# Reshaping a nanobody against an archaeal glutamine amidotransferase domain

An aspartate on one of the target's strands was the landmark of this site, lying against both an arginine and a phenylalanine of the starting binder. The target was a glutamine amidotransferase type-2 domain-containing protein from a Nanoarchaeota archaeon, possibly just one domain of it, and the binder was a nanobody. Every structure and outcome here was computed, and no affinity was measured.

Target sequence: MEKNFKELAQETKARLRKRGEYGSSSDLYVNEEAGVAVIGIQTSGSGYGHDTIYVLRKEGGLVKVLDENFRSGRMFPTDILEDGTGFKYTIKDESGEFHDKEYKF

Starting nanobody: EVQLVESGGGLVQTGDSLRLSCAASGSTSGIRMVAWFRQAPGKQRELVARVISGDGPDYADFAKVRFTISRDTAKQTVYLQMSSLRPEDTAVYYCAVTQNFKRYWGQGTQVTVSS

Here is the predicted structure of the unmutated complex.
Amino acid sequence: MEKNFKELAQETKARLRKRGEYGSSSDLYVNEEAGVAVIGIQTSGSGYGHDTIYVLRKEGGLVKVLDENFRSGRMFPTDILEDGTGFKYTIKDESGEFHDKEYKF
Amino acid sequence: EVQLVESGGGLVQTGDSLRLSCAASGSTSGIRMVAWFRQAPGKQRELVARVISGDGPDYADFAKVRFTISRDTAKQTVYLQMSSLRPEDTAVYYCAVTQNFKRYWGQGTQVTVSS
């Protein structure tokens, strides 16, 4: 009855963060009207780390949508799209070049 | 939410140096990236330089040799040191950060490089 999507998203982020080995951090964006949340997890370990982005949907559950290790660069979400239908992110490829990308919900 | 204020822009001549500053205030915890962008008249806004938390600085190709991004954490300020300025560097320069999947922008500072 008291299914608060924001609370579910916060609990999900906390659970995902606890899986980190060393110095993990997390970011959360929630759009309650659309029933969608974006969760970023940054973890680091011996000699490398991971940037992972998950999308949580009220109807559809949790999906890992992006996973990058630090050998080729970093991945960082940059914006929610203006119309709220996705987010922008940037990756650095193996040659050191930056590429702006979008993910649609 | 973080608030950003740029300063240091102005009119300079080809070959000059200029340092831009970006002072951050408000809620600054959770900032994962700080960056400088620029937008010349009639062109799209483009990345100049950025620092991603836990990484060294990354520069656009045109900036690698002539520009340096740096931080003073005690003053909560990000700098862009520009040298050997050229007329094609004329643009509005924007400071930006990413905090919790949102990008926040300053209002920009004009840099004009004359011949």

Residues are numbered sequentially along each chain, without an antibody numbering scheme. The aspartate was target D27, and its binder partners were R32 in CDR1 and F101 in CDR3. CDR2 lay against target R74 and F98. Each candidate was made from, and compared with, the working design, meaning the best one so far.

## 1. F101N/R103Y

With the CDR3 replacements F101N/R103Y, the nanobody was expected to be a weaker binder. Binder F101 had rested on target D27, L28, Y29, V38, I39 and P77, its backbone hydrogen-bonded to that of I80, while binder R103 lay against target D79. The candidate could not be placed reliably. Asparagine probably covered the largely nonpolar patch poorly, although tyrosine also removed a positive charge beside an aspartate.

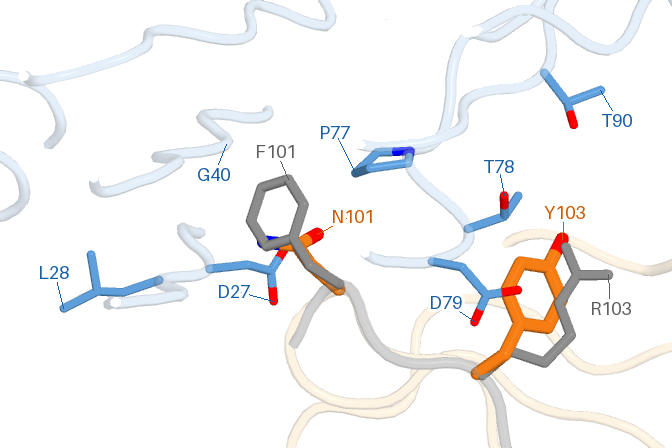
F101N/R103Y laid onto the earlier pose near target D27, L28, P77 and D79, with old side chains gray, new ones orange and target residues blue. Here and below, any dashes link polar atoms that lie close in one sampled model; the discussion ignores those that don't recur across predictions.

## 2. R32Y/S53P

The calculation disfavored R32Y/S53P. Binder R32 had formed a salt bridge with target D27 and leaned on F76, and the backbone of binder S53, in CDR2, had hydrogen-bonded to target R74. Tyrosine cannot form that salt bridge, and proline restricts the backbone. Either could explain why no dependable pose emerged.

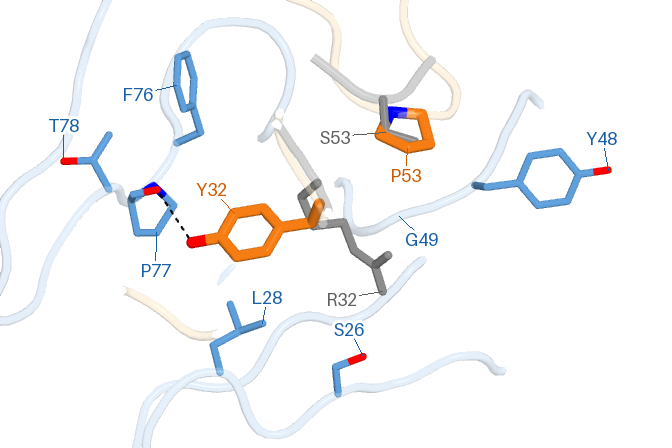
R32Y/S53P near target S26, L28, F76 and P77.

## 3. G30N/R32T

G30N/R32T, both in CDR1, was predicted to destabilize the complex. Binder G30 had only grazed target D27, whereas R32 paired with its charge. Threonine is short and neutral, so losing that pairing was a plausible cause, but the placement was too uncertain to separate the two replacements.

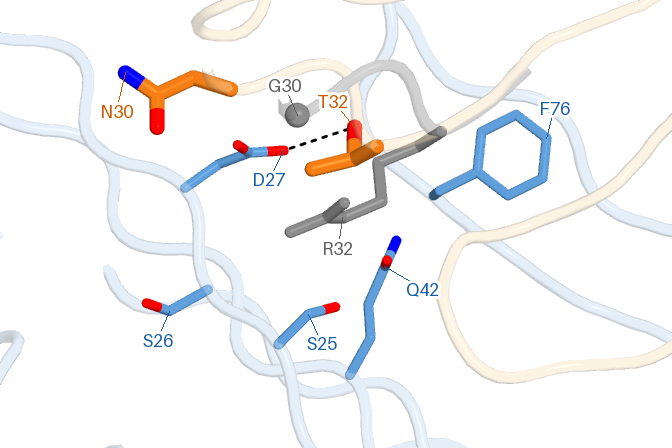
G30N/R32T near target S25, D27, Q42 and F76.

## 4. R32Y/T98M

A weaker binder was expected from R32Y/T98M. The charge facing target D27 was again removed, and binder T98, a CDR3 residue resting on target T78, became a longer, flexible methionine that may have fitted poorly. The model gave no trustworthy new contacts, and the starting nanobody remained the working design.

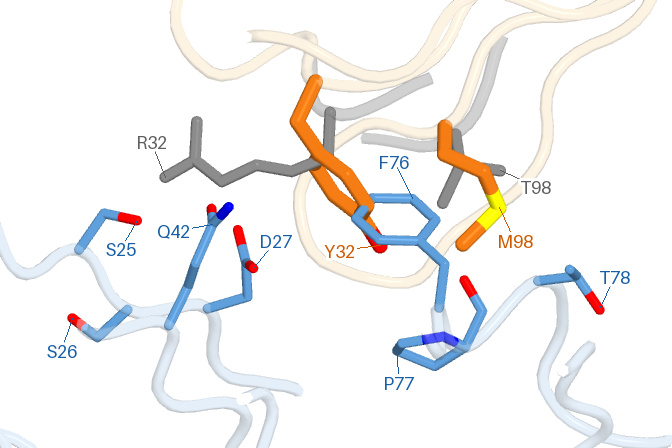
R32Y/T98M laid onto the earlier pose near target D27, F76 and T78.

## 5. G30E/S53R

G30E/S53R was predicted to stabilize the complex. Where glycine had offered almost nothing, binder E30 formed a salt bridge with target R17 and a hydrogen bond to the backbone of S26. Binder R53 only brushed target S25 and Q42, and the backbone hydrogen bond to target R74 passed from position 53 to binder G54. Binder F101 also reached target F87, while R32 stopped packing on D27 but kept its salt bridge.

The new charge pair offered the simplest explanation, though neither replacement was tried alone. Both were carried into the working design.

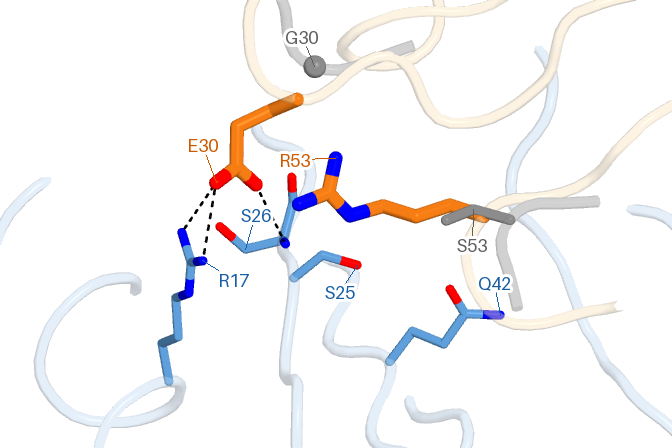
G30E/S53R near target R17, S25, S26 and Q42.

## 6. D58K/R103Y

The calculation strongly disfavored D58K/R103Y. Binder D58, in CDR2, had lain against target F98, and binder R103 had made only glancing contact with target T78 and D79. No reliable pose was found, and such modest contacts did not explain so large a loss. Reversing one charge and removing another may have upset the broader electrostatic match.

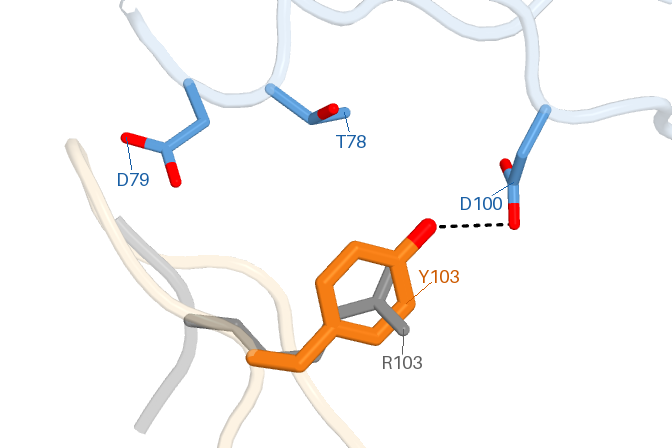
R103Y near target T78, D79 and D100.

## 7. R50Y/F101E

R50Y/F101E was expected to be a much weaker binder. Binder R50, in CDR2, had packed against target F98, while F101 covered the patch around target L28, Y29, V38 and I80. Glutamate would bring a negative charge to those hydrophobic groups and to target D27 and D79. That seemed a likely penalty, but without a credible pose, R50Y could not be cleared.

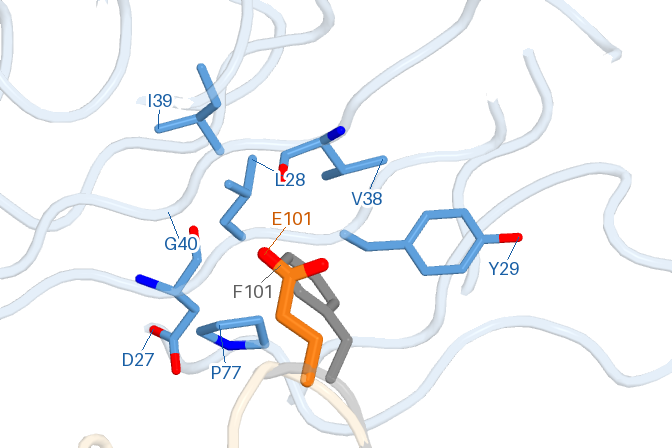
F101E laid onto the earlier pose near target D27, L28, Y29 and V38.

## 8. R32T/N100F

The prediction for R32T/N100F was a less stable complex. In the working design, binder R32 hydrogen-bonded to target S25 and Q42 as well as pairing with D27, and binder N100, in CDR3, hydrogen-bonded to the backbone of target L28. Threonine probably could not span the arginine's partners, and phenylalanine has no polar side-chain group. The new arrangement stayed unresolved.

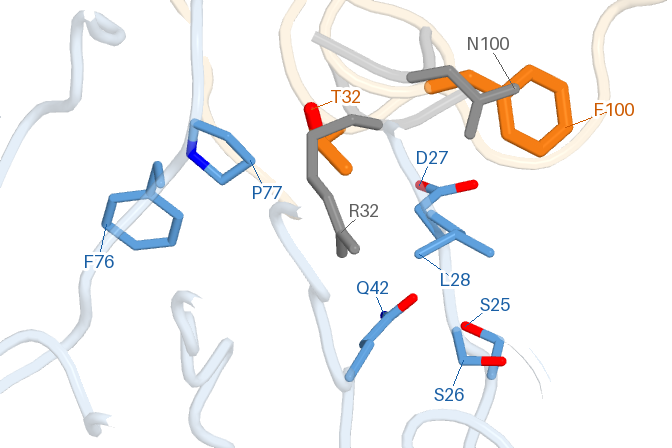
R32T/N100F near target S25, D27, L28 and Q42.

## 9. R53F/D58E

R53F/D58E, both in CDR2, was disfavored by the calculation. Binder R53 had skimmed target S25 and Q42, and D58 had rested on target F98. An aromatic ring might suit those polar neighbors poorly, and glutamate holds its charge farther out than aspartate. With the binder's position uncertain, the contacts did not settle the cause.

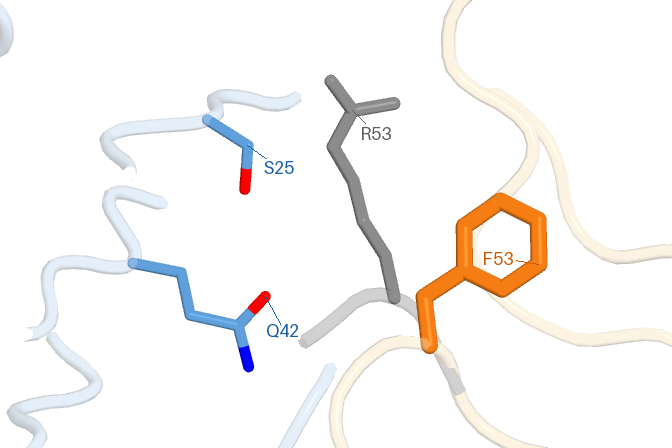
R53F near target S25 and Q42.

## 10. N100L/F101Y

N100L/F101Y was predicted to destabilize the complex greatly. Leucine could not keep binder N100's hydrogen bond to target L28, and tyrosine added a hydroxyl to the closely surrounded ring at binder position 101. A hydroxyl needs both room and a polar partner, and the patch may have lacked either. No convincing pose was available to check this.

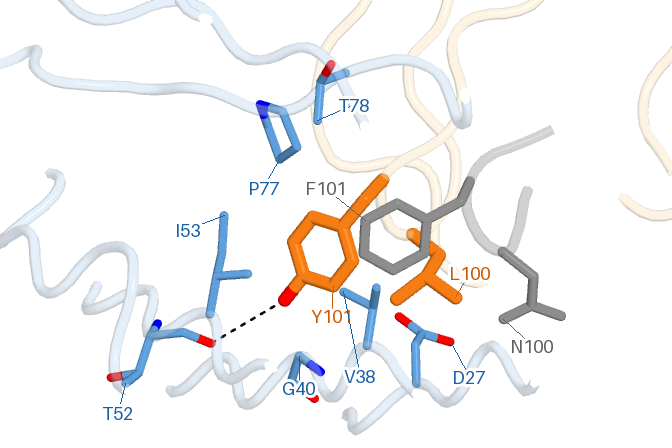
N100L/F101Y near target D27, V38, P77 and T78.

## 11. R50G/T98S

A much weaker binder was expected when R50G/T98S was introduced. Glycine removed the whole side chain that binder R50 had laid on target F98, and serine trimmed a methyl group from binder T98 beside target T78. The candidate had no dependable placement. Lost packing was a reasonable inference, and glycine may also have loosened CDR2.

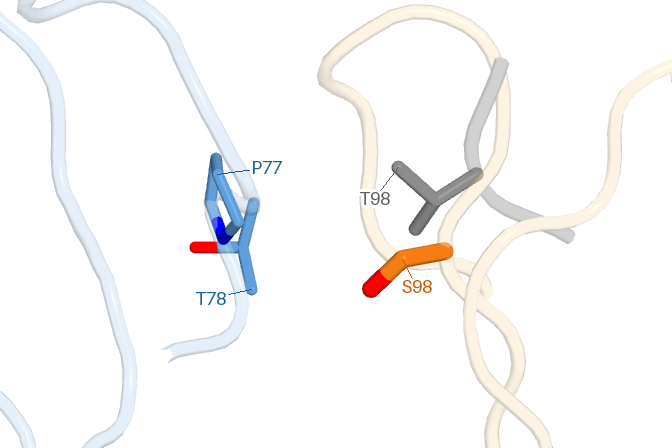
T98S near target P77 and T78.

## 12. R53S/G54D

R53S/G54D left the predicted stability essentially unchanged. Binder S53 packed on target F76 in place of the arginine's faint contacts with S25 and Q42. Binder D54 lost the backbone hydrogen bond that glycine had made to target R74 and found no steady partner, but neighboring D55 gained a salt bridge to R74. The gains and losses apparently balanced, and the working design was kept.

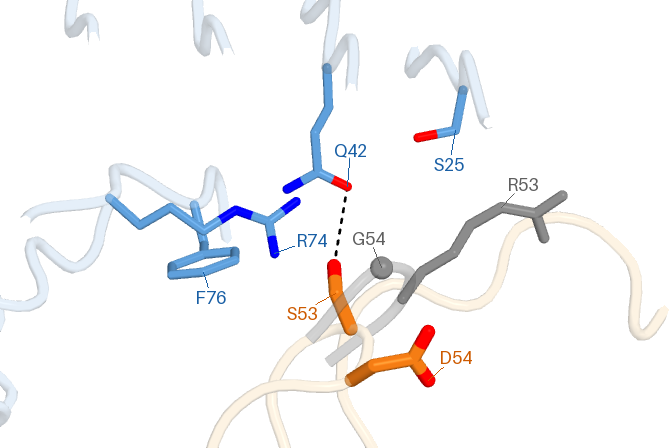
R53S/G54D near target S25, Q42, R74 and F76.

## 13. I52L/F101T

The calculation heavily disfavored I52L/F101T. Binder I52, in CDR2, had touched both target F76 and F98, and leucine kept its nonpolar character while moving the branch point. Threonine was the more drastic replacement, probably too small to cover the surface under binder F101. The pose was unreliable, leaving each one's share unknown.

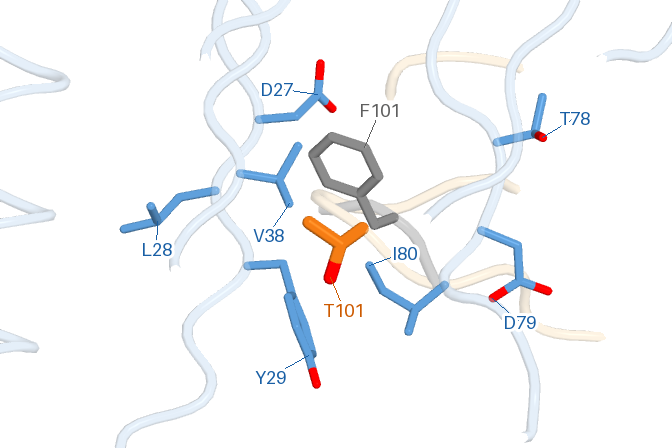
F101T laid onto the earlier pose near target L28, Y29, V38 and I80.

## 14. N100K/R103I

N100K/R103I was expected to be a far weaker binder. Lysine replaced the binder amide that hydrogen-bonded to target L28, and isoleucine removed the positive charge near target D79. No believable pose resulted. Binder R103's light contacts explained little, although its charge may have mattered at a distance.

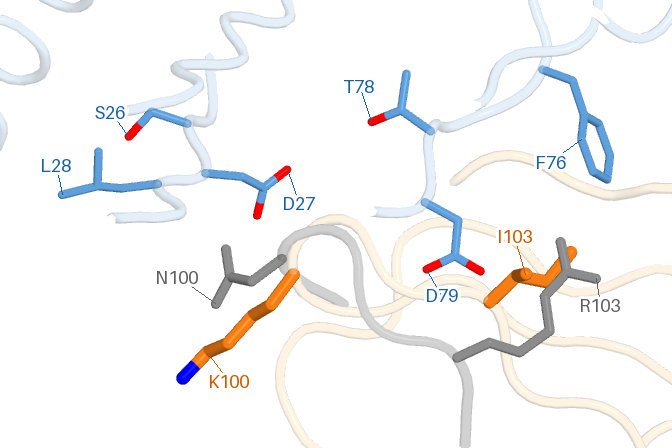
N100K/R103I near target D27, L28, T78 and D79.

## 15. T98V/N100R

T98V/N100R was predicted to stabilize the complex greatly. Binder V98 still packed on target T78, with a methyl group in place of threonine's hydroxyl. Binder R100 gave up the hydrogen bond to target L28 and only grazed T78.

The binder also shifted on the target. Its R32 regained packing on target D27 and hydrogen-bonded to the backbones of P77 and T78, releasing S25 and Q42, while its E30 lost the salt bridge to target R17. The replacements' own contacts did not explain the gain, which may have come from this repositioning. Both entered the working design, with neither credited alone.

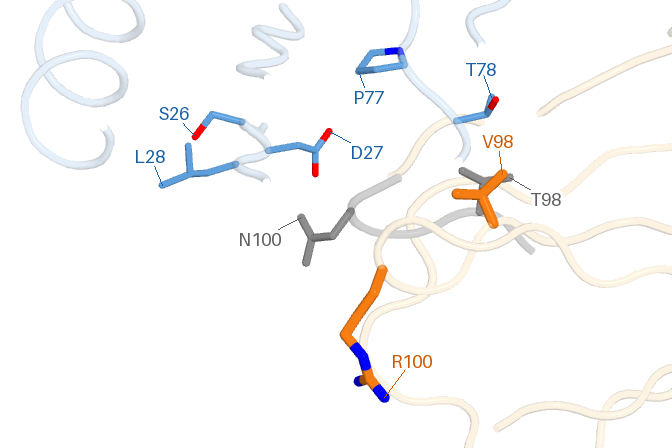
T98V/N100R near target D27, L28, P77 and T78.

## 16. F101Y/R103G

With F101Y/R103G, the predicted complex was far less stable. In the shifted pose, binder R103 hydrogen-bonded to target T78 and formed salt bridges with target D79 and D100, all beyond the means of glycine. Tyrosine again added a hydroxyl where binder F101 met target D27, L28, Y29 and I80. Both may have hurt, and the candidate could not be positioned with confidence.

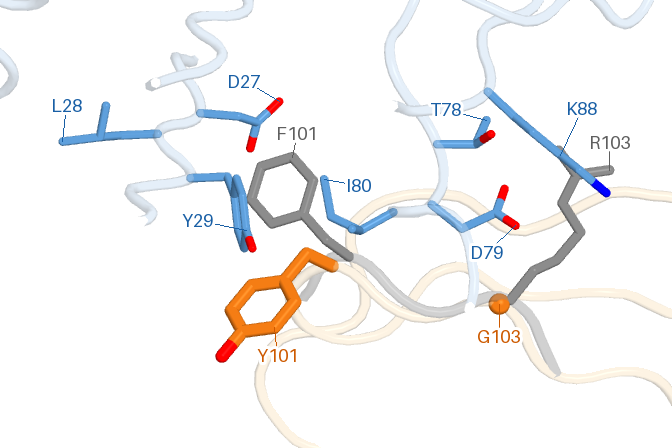
F101Y/R103G laid onto the earlier pose near target L28, Y29, D79 and I80.

## The resulting design and the target's preferences

The best design carried G30E/S53R/T98V/N100R. It was expected to be a much stronger binder than the starting nanobody, though its modelled interface was only moderately confident.

Final nanobody: EVQLVESGGGLVQTGDSLRLSCAASGSTSEIRMVAWFRQAPGKQRELVARVIRGDGPDYADFAKVRFTISRDTAKQTVYLQMSSLRPEDTAVYYCAVVQRFKRYWGQGTQVTVSS

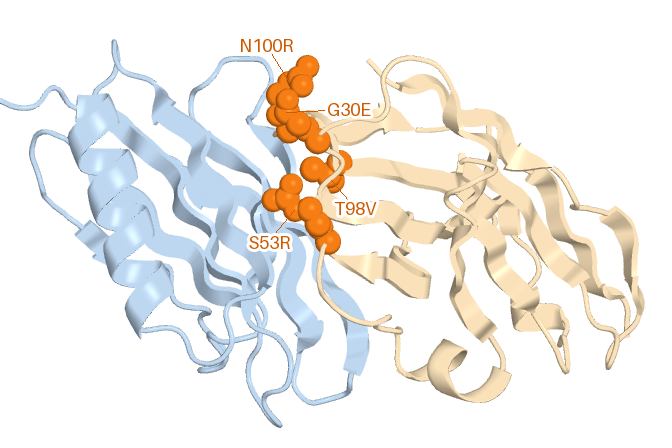
The final complex, with the target pale blue, the binder pale orange and side chains that differ from the start as orange spheres.

Because replacements always came in pairs, preferences at single positions remained inferences. The predictions favored phenylalanine at binder position 101, covering target L28, Y29 and I80 and pairing backbones with I80. They also favored arginines facing the target's aspartates: binder R32 and R53 at target D27, and binder R103 at target D79 and D100. Position 53 was more forgiving, since serine was tolerated alongside G54D.

Around target F76 and F98, the final model favored nonpolar packing, from binder M33 and I52 on the former and L47 and A60 on the latter. Binder R50 also lay on target F98 and hydrogen-bonded to T90, while the short, acidic D58 paired with target R74 and K92. Against target T78, a compact, branched residue was favored at binder position 98, best of all valine together with R100. Binder E30 was carried along, but its salt bridge did not survive the shift.

The predictions argued against removing the charge of binder R32 or R103, disturbing R50 or D58, or making F101 smaller, charged or hydroxylated. Overall, they favored a snugly seated phenylalanine, with long, positive side chains reaching the target's aspartates on either side.